Variants of a minibinder against the molybdopterin synthase sulfur carrier subunit

The target is the molybdopterin synthase sulfur carrier subunit.

Target sequence: MFLHCKLIMNSSGCRSSEVKGNTVRTCDREECVYSRAAFMKSEVLVLYFAKSAELTGIKSETISVQSELSTLQLWQELEKLHPKLSAVRDQVVLAVRQEYVSLGDQRVILRDGDEVAIIPPLSGG

Starting binder sequence: SSERRMYLELLEYMVEEAGVDEPELRELIRRLRRGERVSFGDIIMAVKRIGSEEVLERIRRAARRAKRNIRVLLRLIIRQVAQ

The two are predicted to dock like this:
Amino acid sequence: MFLHCKLIMNSSGCRSSEVKGNTVRTCDREECVYSRAAFMKSEVLVLYFAKSAELTGIKSETISVQSELSTLQLWQELEKLHPKLSAVRDQVVLAVRQEYVSLGDQRVILRDGDEVAIIPPLSGG
Amino acid sequence: SSERRMYLELLEYMVEEAGVDEPELRELIRRLRRGERVSFGDIIMAVKRIGSEEVLERIRRAARRAKRNIRVLLRLIIRQVAQ
Repeated sequence: MFLHCKLIMNSSGCRSSEVKGNTVRTCDREECVYSRAAFMKSEVLVLYFAKSAELTGIKSETISVQSELSTLQLWQELEKLHPKLSAVRDQVVLAVRQEYVSLGDQRVILRDGDEVAIIPPLSGG
Repeated sequence: SSERRMYLELLEYMVEEAGVDEPELRELIRRLRRGERVSFGDIIMAVKRIGSEEVLERIRRAARRAKRNIRVLLRLIIRQVAQ
């Protein structure tokens, strides 16, 4: 999504007539400031399973994180909120919207209401 | 023990609510009740060995009715099995 300084060419909304013959646009307060998606945050539901639920003391929480980030950055945000999670860093599996993701440099895009699951490993001892 | 309780709940949901009463799942339940380790991968492989599209569809329908934690785990199983 977005945009925008290209949004400026949009149709409806509070934007008015910036493309008429001799006239110029009028509504400056919505221009580029609100449209910078690069710093947007999303509210995601994090689900903690098994040992991660024990270490955090909760089964779920909603957090606000940058909308685009690596899976390692996402994990680091969770470790900041729950330092005890570092104990299982090498054991956990992450899933975003019920799809497994590799912990590392993989980039993900998160939207409001997305689910992030912290899952026990697929293989056991 | 929280992992073992979680897997028991998950397996019992598949047997009782999804109607997937298969030996592969009952054996995992028995192992867990004896205190043996069962991984999430073991559960995925058990569902793969049952190997039925009808079973997957029953699990899919039951997942819609499940509480969130069970629903998430069931959907992950379905995606792994369907690959």

All structures and effects on binding described here are computed predictions, not measurements.

A colleague expects that mutating the binder from G to F at position 41 weakens binding. Do the predictions agree?

Result: Yes, predicted binding is far weaker. Binder G41 forms a backbone-to-backbone hydrogen bond with target L122, while the variant has no reliable binding pose. A bulky ring probably prevents the close approach that glycine allows.

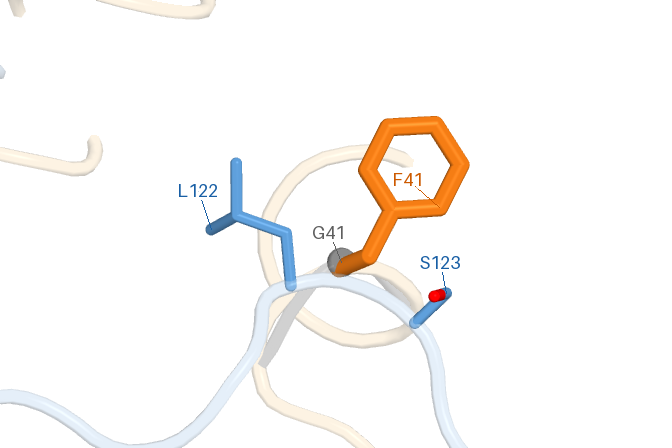
G to F at position 41, overlaid on the earlier pose, with the old side chain gray, the new one orange, and target L122 and S123 blue. Throughout, dashed lines are the polar contacts of just the one model drawn; a bond that most other predictions lack is treated as absent in the text.

Would R to E at position 68 count as an affinity-maturing mutation?

Result: No, it erodes predicted affinity. Binder R68 rests against target L45 and L47 and forms a salt bridge with target E115. The variant cannot be placed confidently, perhaps because glutamate is shorter and repels E115.

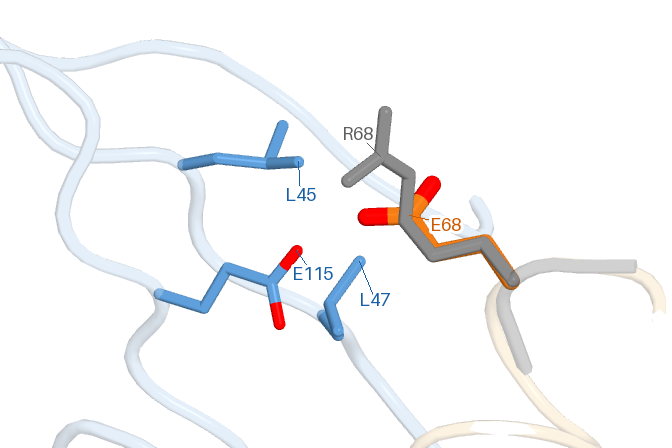
R to E at position 68, overlaid on the earlier pose, with target L45, L47 and E115.

For binding, is L to A at position 73 an upgrade or a downgrade?

Result: A large predicted downgrade. Binder L73 packs against target F49, and with alanine the pose becomes uncertain. A methyl group is probably too small to cover that hydrophobic ring.

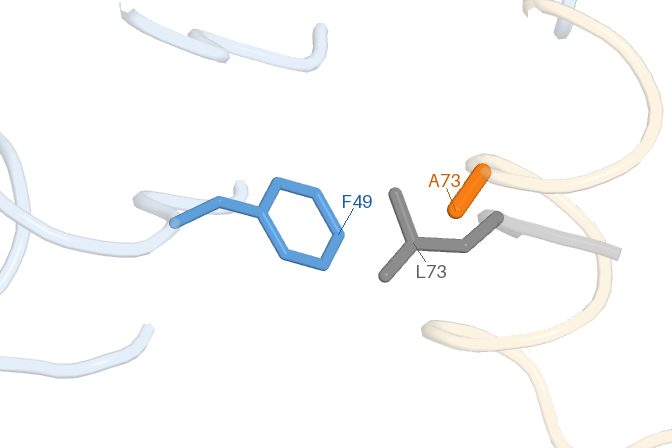
L to A at position 73, with target F49.

Is a colleague justified in thinking that K to G at position 67 makes a poorer binder?

Result: No, predicted binding is stronger, and this becomes the best design so far. Neither residue makes lasting contact with the target from this loop. Elsewhere, binder S2 and E3 gain packing against target A50 and P120 respectively, and binder R71 gains a salt bridge to target E115, while binder F40 and L76 lose target I119. Glycine's flexibility may let the helices settle differently.

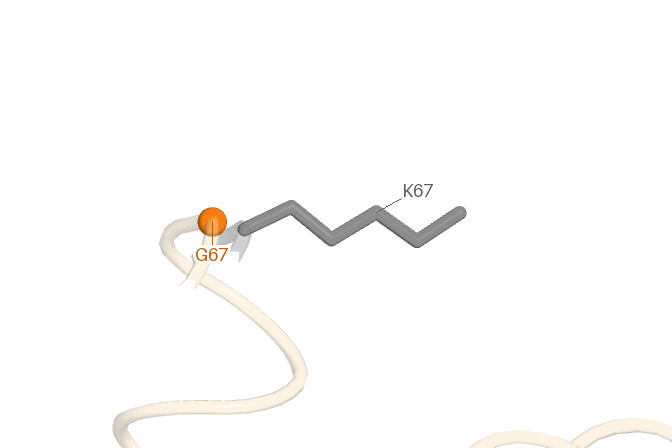
K to G at binder position 67.

Does F to Y at position 40 mature affinity?

Result: No, modelled affinity falls. Binder Y40 keeps the phenylalanine's contact with target L122 and adds target I119, while the salt bridge from binder R71 disappears. The added hydroxyl may be poorly suited to these nonpolar neighbors.

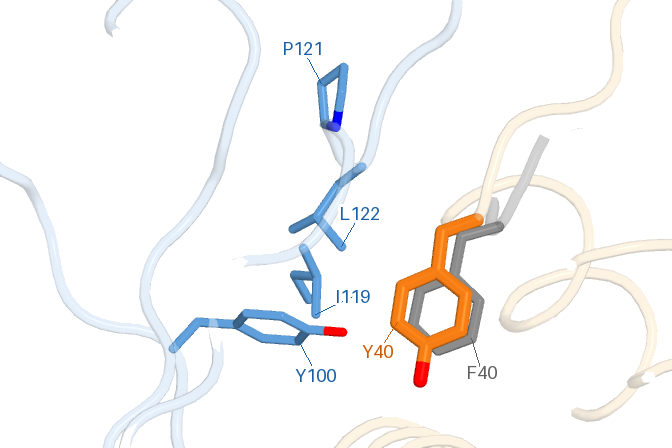
F to Y at position 40, with target Y100, I119, P121 and L122.

Is R to Y at position 79 a step up or down for binding?

Result: A large step down in the prediction. Binder R79 packs against target Q98 and E99, hydrogen bonds to the Q98 backbone and pairs with the charge of E99. Of these, tyrosine keeps only the E99 packing. Binder F40 also regains target I119, and R71 loses its salt bridge. A neutral ring seems a poor match for this polar target loop.

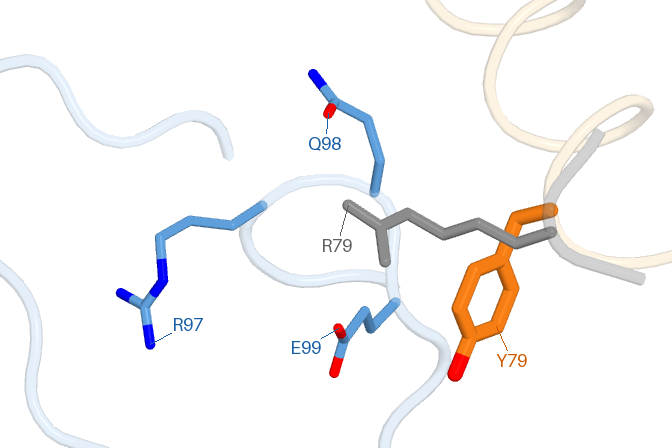
R to Y at position 79, with target R97, Q98 and E99.

A colleague suspects that F to M at position 40 weakens binding. Is that so?

Result: No, computed binding is far stronger, and the mutation joins G67 in the best design so far. Binder M40 still lies against target L122, and binder S2 gains a hydrogen bond to the backbone of target K51. Flexible methionine may fit better than either aromatic ring. Binder R71 loses its salt bridge here too, so that loss alone is unlikely to explain the previous two results.

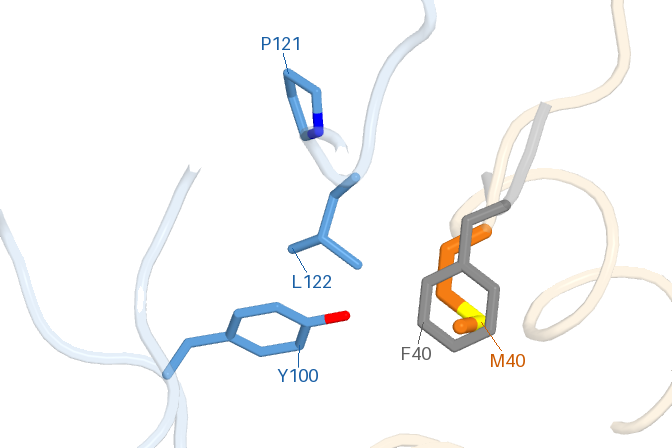
F to M at position 40, with target Y100, P121 and L122.

Would L to P at position 73 be considered affinity-maturing?

Result: No, predicted affinity drops sharply. Leucine contacts target F49, whereas the proline variant finds no dependable pose. Proline probably both reduces that packing and distorts the binder's fifth helix.

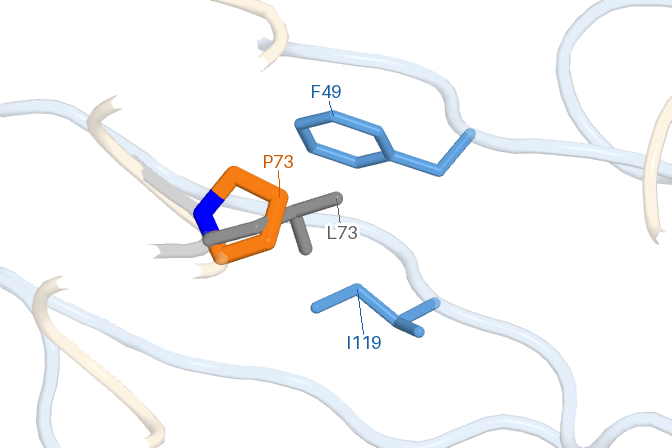
L to P at position 73, with target F49 and I119.

Is N to P at position 69 an upgrade or a downgrade?

Result: Neither; it is a predicted sideways move, and N69 stays. Both residues lean on target F49, although binder S2 loses its packing against target E54. Position 69 lies near the start of the fifth helix, where proline is generally easier to accommodate.

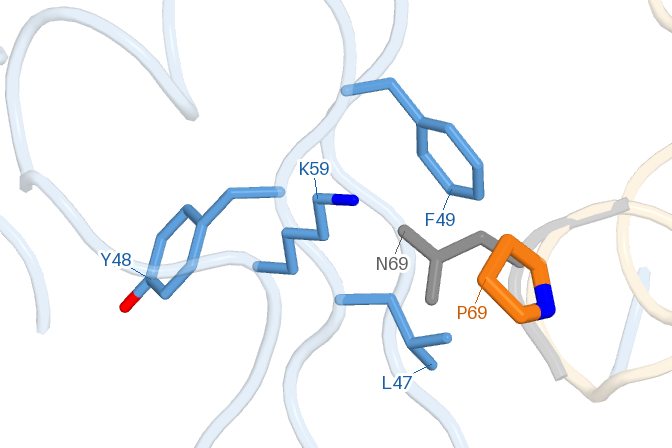
N to P at position 69, with target L47, Y48, F49 and K59.

Does R to F at position 68 weaken binding, as a colleague believes?

Result: Yes, by a wide predicted margin. In the best design so far, binder R68 lies against target L45 and L47, without its earlier salt bridge. Phenylalanine leaves the complex uncertain, suggesting that a hydrophobic ring cannot replace arginine's flexible chain and positive tip.

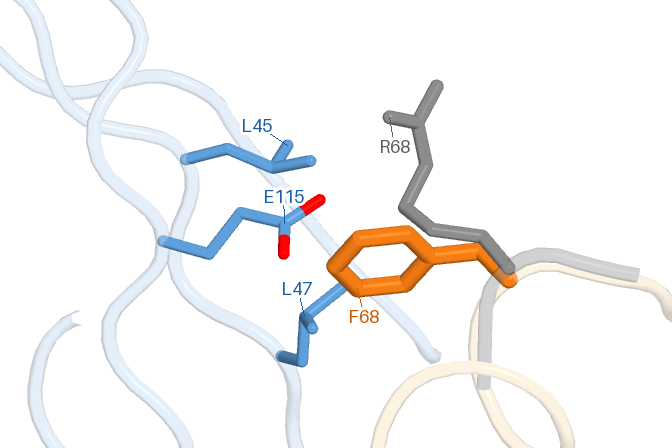
R to F at position 68, overlaid on the earlier pose, with target L45, L47 and E115.

Is L to F at position 73 an affinity-maturing mutation?

Result: No, it severely erodes computed affinity. Leucine's fit against target F49 gives way to an unreliable pose. Together with alanine and proline, this suggests that the site depends on leucine's size and shape.

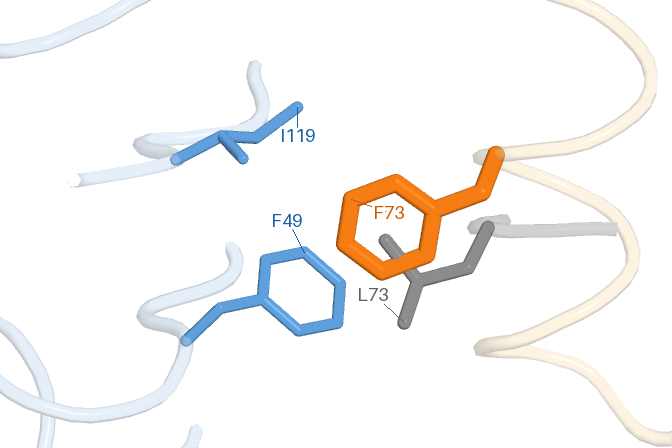
L to F at position 73, with target F49 and I119.

Does I to L at position 44 upgrade or downgrade binding?

Result: It is a steep predicted downgrade. Binder I44, in the third helix, only grazes target L122, yet the variant has no convincing placement. That faint contact does not explain so large a loss.

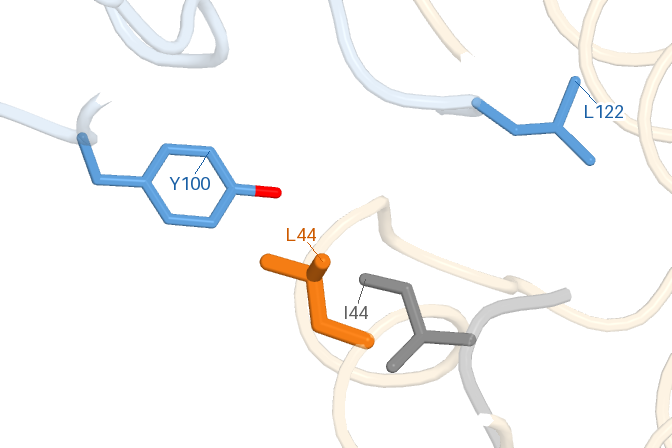
I to L at position 44, with target Y100 and L122.

A colleague thinks V to F at position 72 makes binding poorer. Does it?

Result: No, modelled binding is stronger, and F72 joins M40 and G67 in the best design so far. Valine touches target L47 and F49. Phenylalanine keeps L47, gives up F49 and reaches target A95, Q98, E115 and A117, while binder N69 gains a hydrogen bond to the backbone of target K59. The ring probably fills space over the target's strands that valine leaves open.

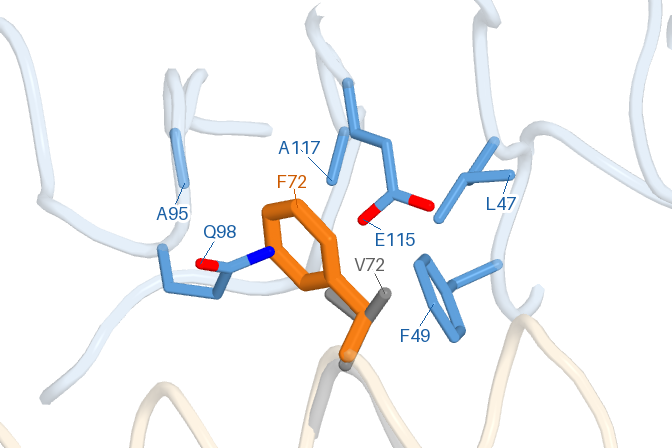
V to F at position 72, with target L47, F49, A95, Q98, E115 and A117.

Would F to L at position 72 mature affinity?

Result: No, predicted affinity falls heavily. Phenylalanine spans the surface around target L47, A95 and A117, whereas leucine yields no trustworthy pose. Since the smaller valine does support a pose, shape probably matters as well as size.

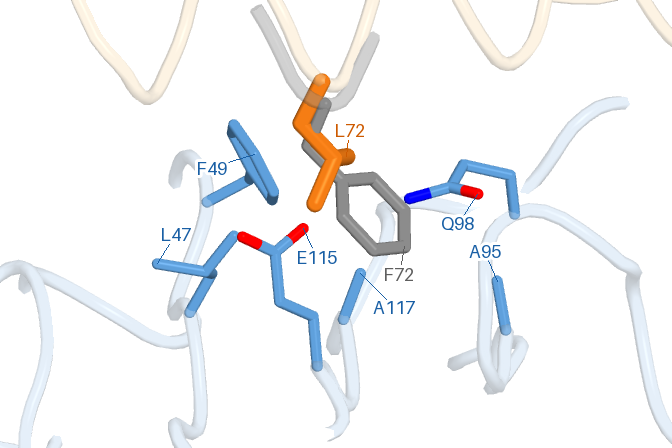
F to L at position 72, with target L47, F49, A95, Q98, E115 and A117.

For binding, is N to Q at position 69 a step up or down?

Result: Neither; predicted binding is about the same, so N69 remains. Glutamine preserves the hydrogen bonds to the backbones of target Y48 and K59 and the contact with target F49. It adds packing against K59, and binder F72 picks up F49, without evident benefit.

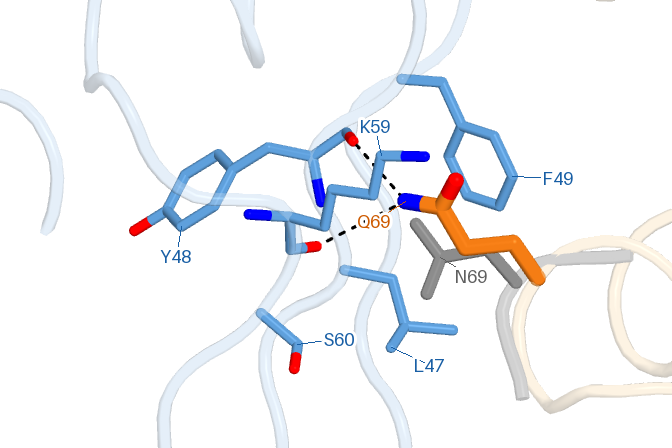
N to Q at position 69, with target L47, Y48, F49, K59 and S60.

Is it true, as a colleague suggests, that V to A at position 81 weakens binding?

Result: No, computed binding is comparable, and V81 is kept. Neither side chain consistently touches the target from this end of the fifth helix, which probably explains the tolerance.

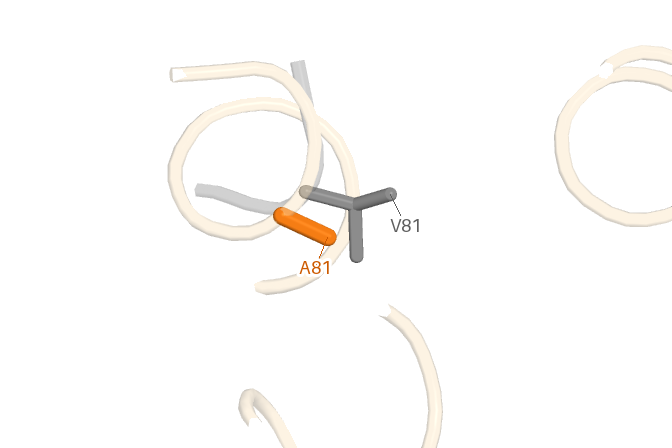
V to A at binder position 81.

Does R to K at position 79 qualify as affinity-maturing?

Result: No, predicted affinity stays flat, and R79 is retained. Lysine keeps the packing against target Q98 and trades the salt bridge with target E99 for a hydrogen bond to the backbone of target R97. A long, positive side chain may matter more than that particular salt bridge.

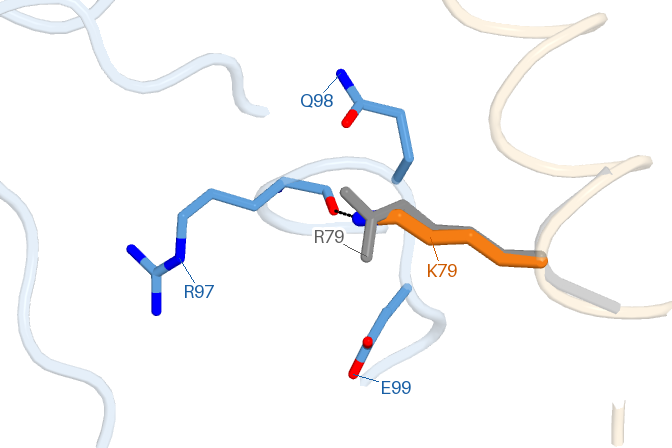
R to K at position 79, with target R97, Q98 and E99.

The best design overall carries K to G at position 67, F to M at position 40 and V to F at position 72. Its interface is modelled with confidence, and it is predicted to bind far better than the start.

Final binder sequence: SSERRMYLELLEYMVEEAGVDEPELRELIRRLRRGERVSMGDIIMAVKRIGSEEVLERIRRAARRAGRNIRFLLRLIIRQVAQ

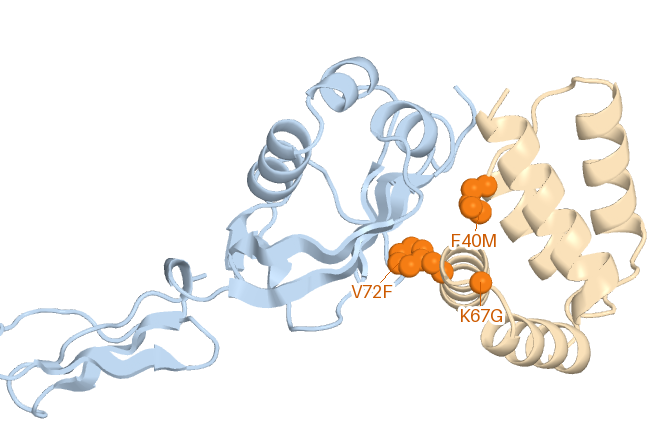
The final complex, with the target pale blue, the binder pale orange and the side chains that differ from the start as orange spheres.

Against this target, the predictions favor closely fitted hydrophobic side chains on the binder's fifth helix: phenylalanine at 72 over target L47, A95 and A117, and leucine at 73 against target F49. On either side they favor long, positive residues, with arginine at 68 beside target L45 and L47, and arginine or lysine at 79 beside the target loop from R97 to E99.

Near target L122, the predictions favor a binder with methionine at 40, glycine at 41 for the backbone hydrogen bond, and isoleucine at 44. They also prefer glycine to lysine at loop position 67, despite its lack of steady contact. Binder position 69 tolerates proline or glutamine in the designs where each is tried, and 81 tolerates alanine.

The binder choices to avoid, according to the predictions, are aromatic rings at 40, 41, 68 and 79, a negative charge at 68, leucine at 44 or 72, and alanine, proline or phenylalanine at 73.